The target is the conjugative transfer protein MobI(A/C) from Gammaproteobacteria.

Target sequence: MLAVEAQQEADMYWASHNLAREDASEDEQGRIGTRVRIVGKVSLSAEWYRNRFVSAAPNEKKLVFSTYIKKGKNLKYSMTNFKNEPQWARELIEQVESRYVMFRKRAAAISKVRRALCEYEKLLNRTHSDEV

Starting nanobody sequence: ELQLVESGGGLVQAGGSLTVSCAASGRTSDIIAMGWSRQAPGKERELVAGIAWNGVTLYADTVKGRFTISRDNAKNTLYLQMNSLKPEDTAMYYCAAALRIGPPANKIYWGQGTQVTVSG

This is the structural model for those sequences.
Amino acid sequence: MLAVEAQQEADMYWASHNLAREDASEDEQGRIGTRVRIVGKVSLSAEWYRNRFVSAAPNEKKLVFSTYIKKGKNLKYSMTNFKNEPQWARELIEQVESRYVMFRKRAAAISKVRRALCEYEKLLNRTHSDEV
Amino acid sequence: ELQLVESGGGLVQAGGSLTVSCAASGRTSDIIAMGWSRQAPGKERELVAGIAWNGVTLYADTVKGRFTISRDNAKNTLYLQMNSLKPEDTAMYYCAAALRIGPPANKIYWGQGTQVTVSG
Repeated sequence: MLAVEAQQEADMYWASHNLAREDASEDEQGRIGTRVRIVGKVSLSAEWYRNRFVSAAPNEKKLVFSTYIKKGKNLKYSMTNFKNEPQWARELIEQVESRYVMFRKRAAAISKVRRALCEYEKLLNRTHSDEV
Repeated sequence: ELQLVESGGGLVQAGGSLTVSCAASGRTSDIIAMGWSRQAPGKERELVAGIAWNGVTLYADTVKGRFTISRDNAKNTLYLQMNSLKPEDTAMYYCAAALRIGPPANKIYWGQGTQVTVSG
């Protein structure tokens, strides 16, 4: 259920972002995207990335190039990553990122429980020493 | 389909208050964000406030602290409480809704608008 909740936050980011972007001037367009991924069926990744739009030719859709933003080891992205975004976008990102932090905390807690259970199971498994 | 109907506009004195409403009908279960935009004569439409179904809110700097966006999920109704109104707030106020569609595209539906006129 954690992944579904996180995906709902990403969907709402995009809806809010696109609604605000509809009225934004060319210079106040938001360039930041978000993505929730499930890695190995159990690992949650809630990520931010930067888009760059490049015109290919007249009458063609712009090309989009995306670069993921590094979070590092902290639970929360530094807001300095978004300082060049318009105010509406910075406020939206801050609110969504605060919700992502809670999901990352829950995911970290689940991971600790899983590791403890794996270690306990190894202690019970007497065939563990029969490797090779 | 989704329909949005604004109401509650009118004439109000500077410093006064007014609440505008937006009733949503039709495909309301697909709505994941709603907002208010405004357009003054001779100007481009601008975002005033937005709210997502997860509680995330946005406000334009020009209205922050004076306007409050809210919703009533049971009535599928969006509200904008406008306080400390200024003549510069005079505009046609439009309700908008974004429906669930993956990034970057969303289907955005607009209402017909309700006029707010601030005198003085």

All structures and binding effects described here are computed predictions, not measurements.

Trial 1 applies p.Asn54Val/p.Ile108Glu to the nanobody's CDR2 and CDR3. The starting design has no reliable placement on the target, so the old contacts are unknown. The variant is predicted to bind worse, and the start remains the incumbent. The variant cannot be placed either, leaving the loss unexplained.

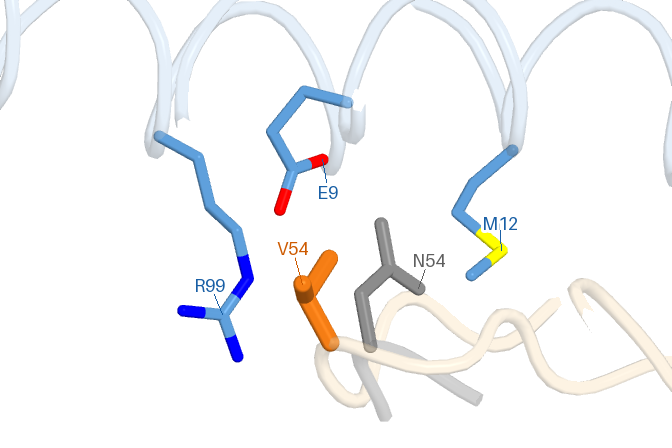
The p.Asn54Val site with target Glu9, Met12 and Arg99; close-ups show the old side chain in gray, the new in orange and target residues in blue. Throughout, dashed lines are the polar contacts of just the one model drawn; the discussion ignores those that don't recur across predictions.

Trial 2 makes p.Trp53Lys/p.Pro104Gly in CDR2 and CDR3, again with the old contacts unknown. It is predicted to bind far better and becomes the incumbent. Lys53 rests against target Met12, and the Gly104 backbone hydrogen-bonds to target Asp11. Glycine offers flexibility and a backbone NH that proline lacks, which may permit this bond, although either replacement could contribute.

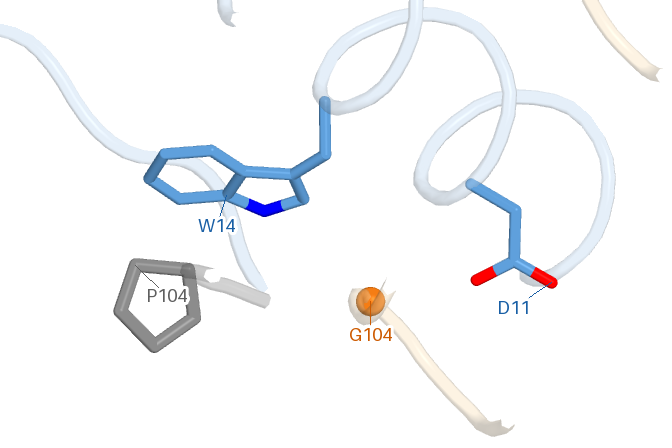
The p.Pro104Gly site with target Asp11 and Trp14, the earlier binder superimposed on the variant's pose.

Trial 3 introduces p.Val56Phe/p.Asn106Ser. In CDR2, Val56 contacts target Gln95 and Arg99. In CDR3, Asn106 hydrogen-bonds to the target's Trp14 backbone and Asn18, and lies against its Ala15. The pair is predicted to be highly damaging. Ser106 only grazes those partners, while Phe56 and nearby Asn54 both lose their packing with target Arg99. Serine may be too short to reproduce asparagine's bonds.

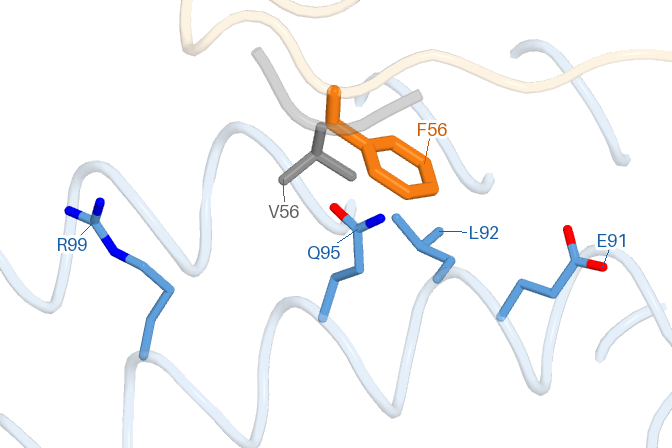
The p.Val56Phe site with target Glu91, Leu92, Gln95 and Arg99.

Trial 4, p.Ala52Ser/p.Asn106Thr, changes the same asparagine and a CDR2 alanine that brushes target Met12 and Ser16. The variant is a far poorer predicted binder. It has no dependable pose, but threonine, like serine, plausibly lacks the reach of the amide.

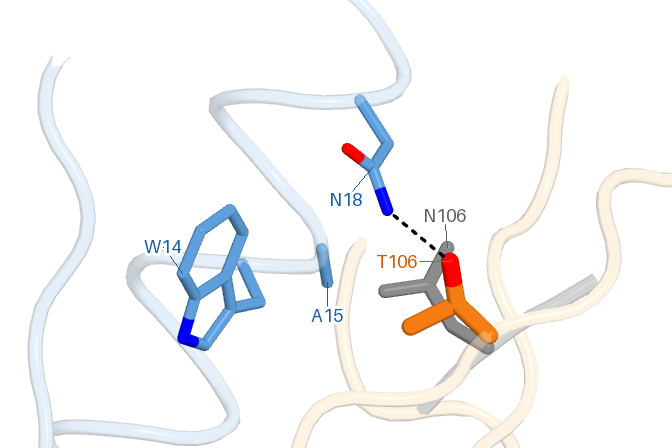
The p.Asn106Thr site with target Trp14, Ala15 and Asn18.

Trial 5 makes p.Arg100Tyr/p.Ile108Leu in CDR3. Arg100 packs and forms a salt bridge with target Asp11, while Ile108 lies against target Asn18, Leu19 and Glu22. The pair is predicted to strengthen binding and is carried forward. Both new residues keep those packing partners, yet the salt bridge disappears, as does the contact of binder Ala98 with target Leu19. A better fit of shape is possible, but the contacts do not explain the gain.

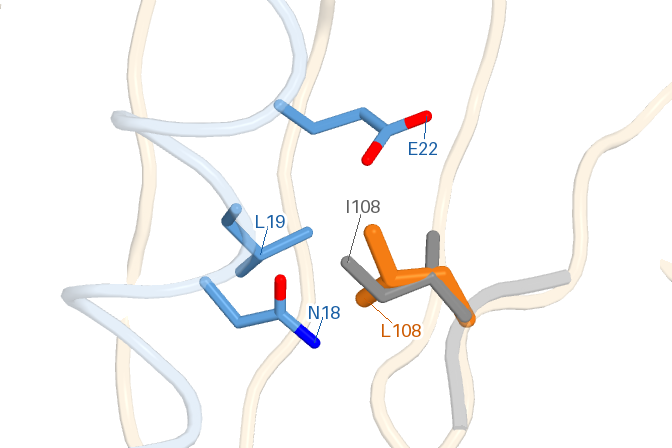
The p.Ile108Leu site with target Asn18, Leu19 and Glu22.

In trial 6, p.Gly35Glu/p.Gly102Leu replaces glycines in CDR1 and CDR3 that lightly touch target Leu19 and Asp11, respectively. This is computed to be very unfavorable. No reliable pose emerges; the added side chains may crowd the interface or disturb the nanobody's own conformation.

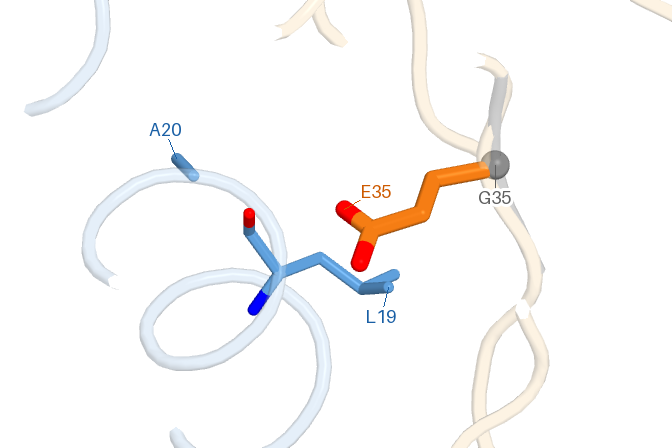
The p.Gly35Glu site with target Leu19 and Ala20, the variant superimposed on the earlier design's pose.

Trial 7 tests p.Ile32Ala/p.Leu58Gly. Ile32 in CDR1 contacts target Asp11 and Ala15, and Leu58 in CDR2 meets target Leu92. The variant is predicted to bind far worse. Its placement is uncertain, probably because it sheds hydrophobic packing in two loops at once.

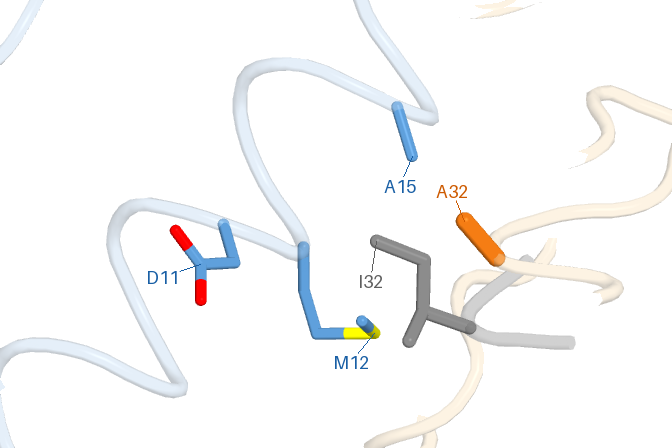
The p.Ile32Ala site with target Asp11, Met12 and Ala15.

Trial 8, p.Ala52Ser/p.Gly102Ser, alters residues with faint contacts, the first to target Met12 and Ser16, the second to target Asp11. The pair is predicted to be tolerated, with no clear gain, so the incumbent stays. Both serines remain in marginal contact. This tolerance points to p.Asn106Thr as the likelier cause of the loss in trial 4.

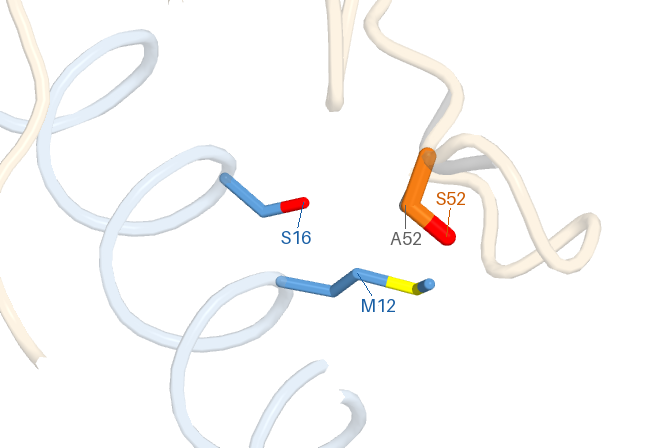
The p.Ala52Ser site with target Met12 and Ser16.

Trial 9 introduces p.Asn54Asp/p.Gly102Ala. Asn54 hydrogen-bonds to the target's Glu9, packs against its Met12 and Arg99, and makes a backbone bond to that arginine; Gly102 skims target Asp11. Predicted binding is about the same, and the incumbent is kept. Asp54 gains a salt bridge to target Arg99 but trades the Glu9 bond for a close approach of like charges, effects that may cancel. Ala102 adds little contact.

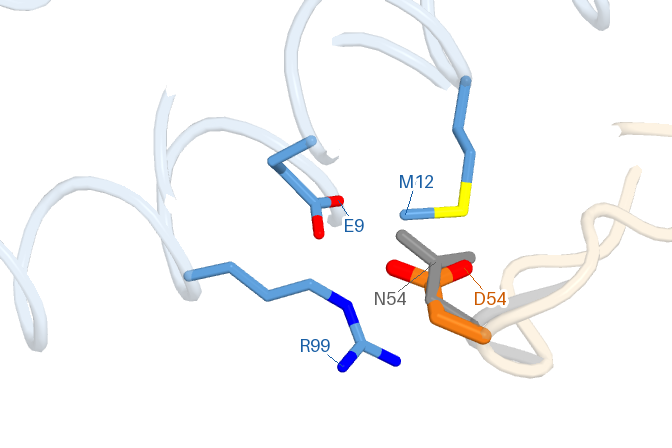
The p.Asn54Asp site with target Glu9, Met12 and Arg99.

Trial 10, p.Tyr100Ile/p.Gly104Leu, changes two partners of target Asp11, one packing against it and one bonding through the backbone. It is predicted to weaken binding greatly. The variant cannot be placed with confidence; leucine may resist a loop shape that glycine allows, though losing the tyrosine could also matter.

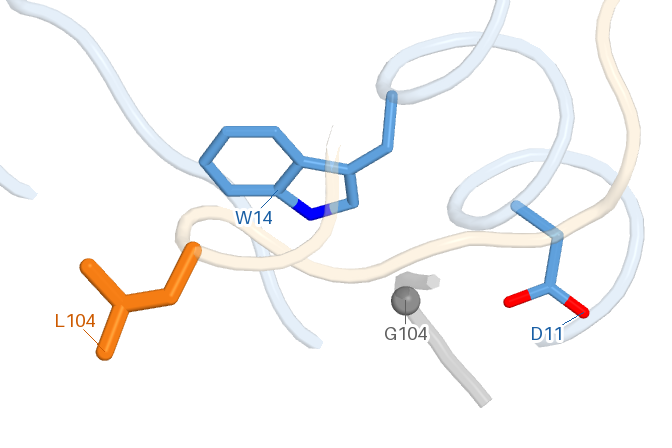
The p.Gly104Leu site with target Asp11 and Trp14, the variant superimposed on the earlier design's pose.

Trial 11 makes p.Met34Arg/p.Gly104Lys, changing that glycine and a CDR1 methionine that grazes target Leu19. The result is a much poorer predicted binder. Lys104 reaches target Trp14 and hydrogen-bonds to target Tyr49, but the backbone bond to Asp11 is gone, and binder Leu108 loses target Asn18. These losses may outweigh the gains, while Arg34 adds charge without new contacts.

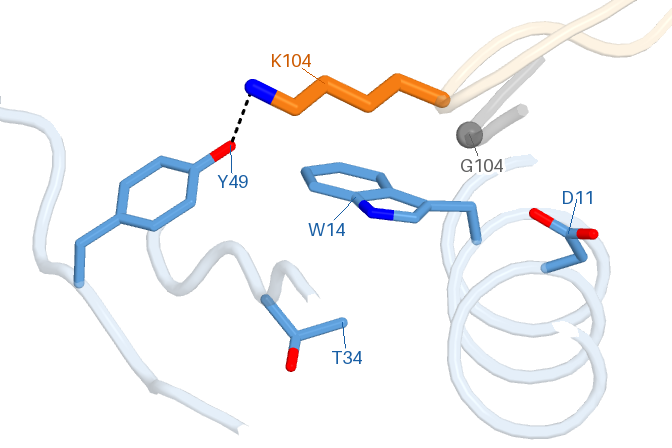
The p.Gly104Lys site with target Asp11, Trp14, Thr34 and Tyr49.

Trial 12 tests p.Ile32Leu/p.Tyr59Asn. Ile32 sits against target Asp11 and Ala15, whereas Tyr59 in CDR2 has no consistent partner. The pair is predicted to be advantageous and joins the incumbent. Leu32 keeps both contacts and adds target Met12, which binder Lys53 releases, and Asn59 just reaches target Glu91. Leucine's more distant branch point may suit this helical surface, though the two effects are not separated.

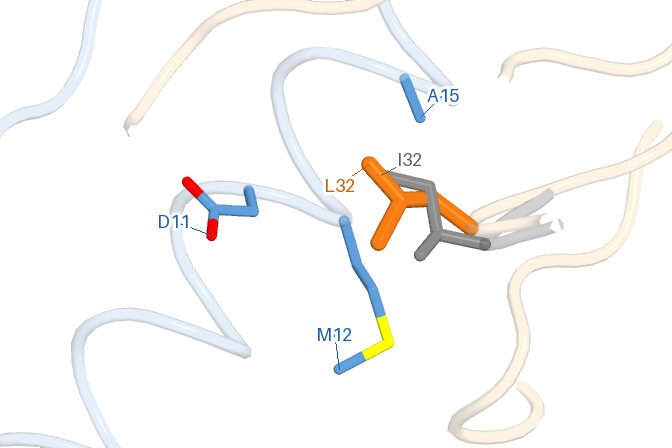
The p.Ile32Leu site with target Asp11, Met12 and Ala15.

Trial 13, p.Leu32Thr/p.Gly35Arg, replaces that leucine and the glycine beside target Leu19. It is computed to be strongly unfavorable. Arg35 of the binder packs against target Leu19 and forms a salt bridge with target Asp23. However, Thr32 loses target Asp11, and binder Asn106 loses its bond to the target's Trp14 backbone. The bulky arginine may gain its contacts by shifting the interface.

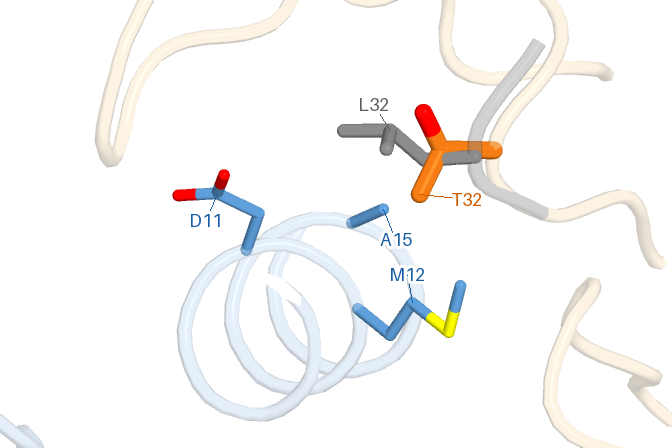
The p.Leu32Thr site with target Asp11, Met12 and Ala15.

Trial 14 applies p.Leu32Ile/p.Met34Trp to CDR1, where Leu32 covers target Asp11, Met12 and Ala15, and Met34 brushes target Leu19. The variant is predicted to bind worse. Ile32 gives up Met12, Trp34 gains no contact, and packing on target Ser16 and Asn18 is reduced elsewhere. This fits a preference for leucine, although tryptophan's bulk may share the blame.

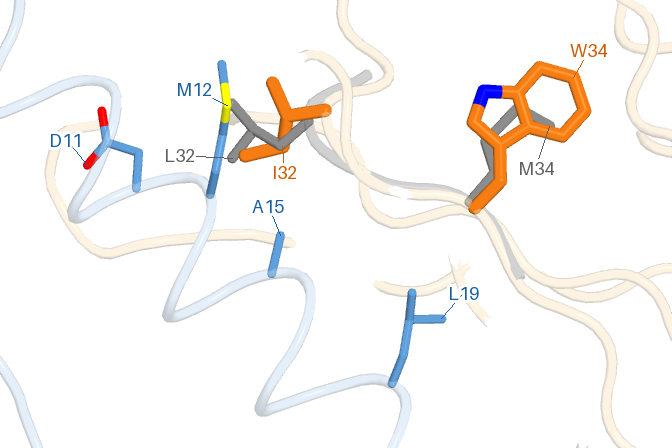
The p.Leu32Ile/p.Met34Trp sites with target Asp11, Met12, Ala15 and Leu19.

Trial 15 repeats p.Val56Phe/p.Asn106Ser on the present incumbent. Val56 contacts target Gln95, and Asn106 still bonds to the target's Trp14 backbone and Asn18. The pair is predicted to weaken binding. Phe56 now spreads across target Met12, Gln95, Val96 and Arg99, and Ser106 bonds to Asn18, but the Trp14 bond is missing. The extra aromatic packing apparently does not compensate.

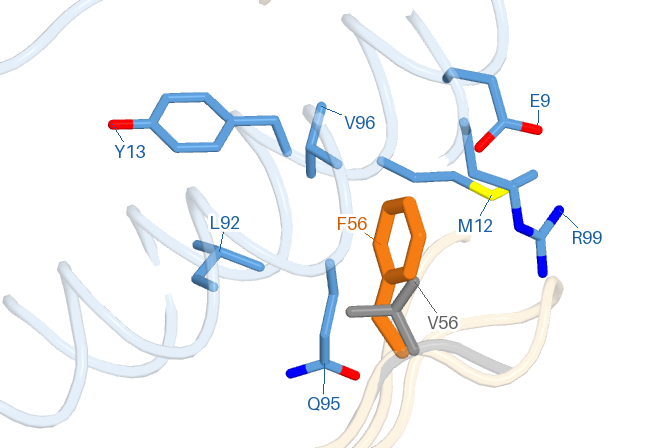
The p.Val56Phe site with target residues including Met12, Gln95, Val96 and Arg99.

Trial 16 introduces p.Ala33Leu/p.Gly104Arg. Ala33 in CDR1 rests on target Ala15, and Gly104 bonds to target Asp11. The variant is a poorer predicted binder. Leu33 adds target Ser16 and Leu19, while Arg104 keeps the backbone bond and meets target Trp14, so that bond does not strictly require glycine. Arg104 also approaches the target's Arg35, and repulsion there, or crowding by Leu33, may account for the loss.

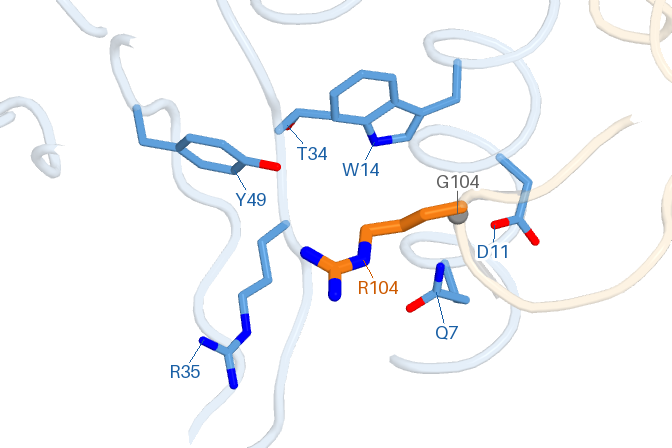
The p.Gly104Arg site with target residues including Asp11, Trp14 and Arg35.

Trial 17, p.Tyr100Asn/p.Leu108Asn, replaces the ring lying on target Asp11 and the leucine covering target Asn18, Leu19 and Glu22. It is predicted to be severely damaging. Asn108 keeps Leu19 and hydrogen-bonds to Glu22, but Asn100 has no stable contact, and binder Gly104 loses its Asp11 bond. Small polar side chains probably provide too little packing to hold CDR3 in place.

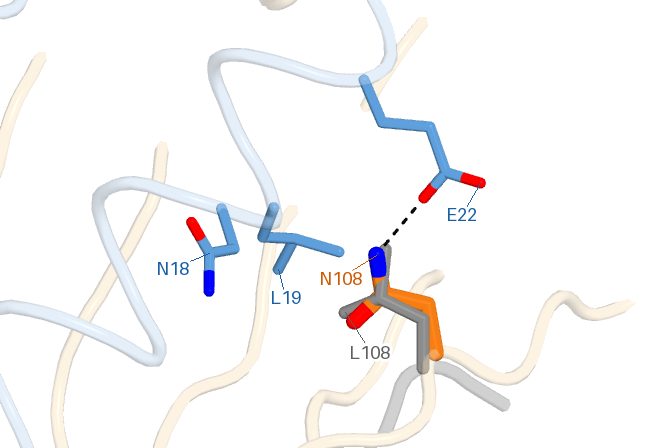
The p.Leu108Asn site with target Asn18, Leu19 and Glu22.

Trial 18 makes p.Leu32Ile/p.Pro103Gly. Leu32 contacts target Asp11, Met12 and Ala15, while Pro103 in CDR3 skims target Gln7 and Asp11. The variant is predicted to bind far worse. Ile32 retains only Ala15, Gly103 has no lasting contact, and binder Gly104 again loses its bond. Proline may brace the loop for that bond, though its effect is not isolated.

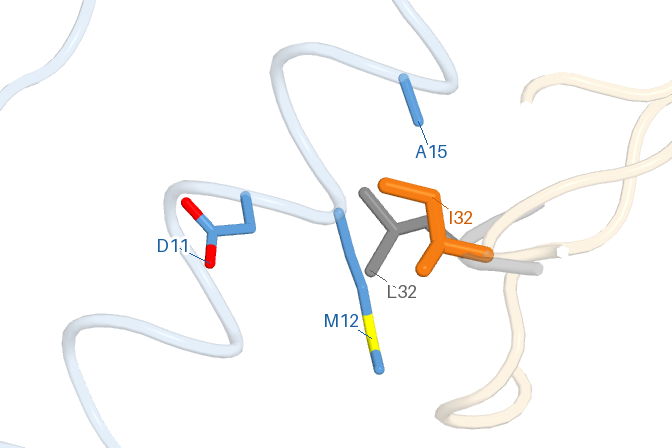
The p.Leu32Ile site with target Asp11, Met12 and Ala15.

The best design overall comes from trial 12 and is predicted to bind far better than the start. It carries p.Ile32Leu/p.Trp53Lys/p.Tyr59Asn/p.Arg100Tyr/p.Pro104Gly/p.Ile108Leu.

Final sequence: ELQLVESGGGLVQAGGSLTVSCAASGRTSDILAMGWSRQAPGKERELVAGIAKNGVTLNADTVKGRFTISRDNAKNTLYLQMNSLKPEDTAMYYCAAALYIGPGANKLYWGQGTQVTVSG

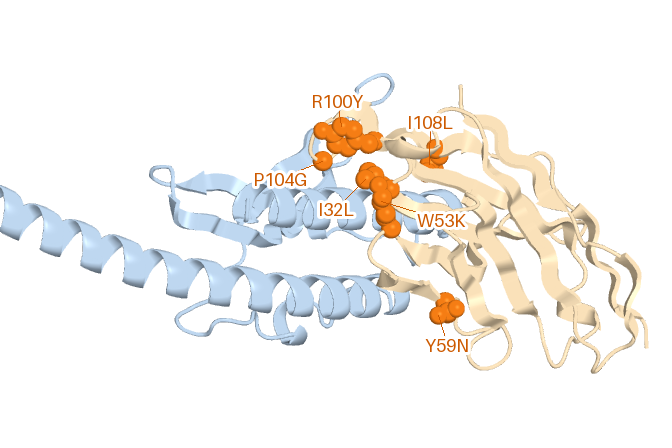
The final complex, with the target pale blue, the binder pale orange and side chains that differ from the start as orange spheres.

The predictions favor a binder that covers the target's helical face from Asp11 to Glu22 with nonpolar or aromatic side chains: Leu32, a small Ala33, Tyr100 and Leu108. They favor Asn106 for its bonds to the target's Trp14 backbone and Asn18, and Gly104, beside Pro103, for a backbone bond to target Asp11.

In CDR2, the modelled interface uses Asn54 between target Glu9 and Arg99, Val56 on target Gln95, and Leu58 on target Ser16 and Leu92. The framework adds polar contacts that no trial varies: Ser37 to target Asp23, Arg45 to target Glu22 and Asp23, and Lys64 to target Glu91. Small replacements at binder positions 52 and 102, and aspartate at 54, appear tolerated.

Because replacements come in pairs, individual preferences remain inferences. The predictions argue against bulky or charged residues at binder positions 34, 35 and 104, against shortening Asn106, and against trimming the packing side chains. A new contact is unlikely to help if it costs the CDR3 hydrogen bonds.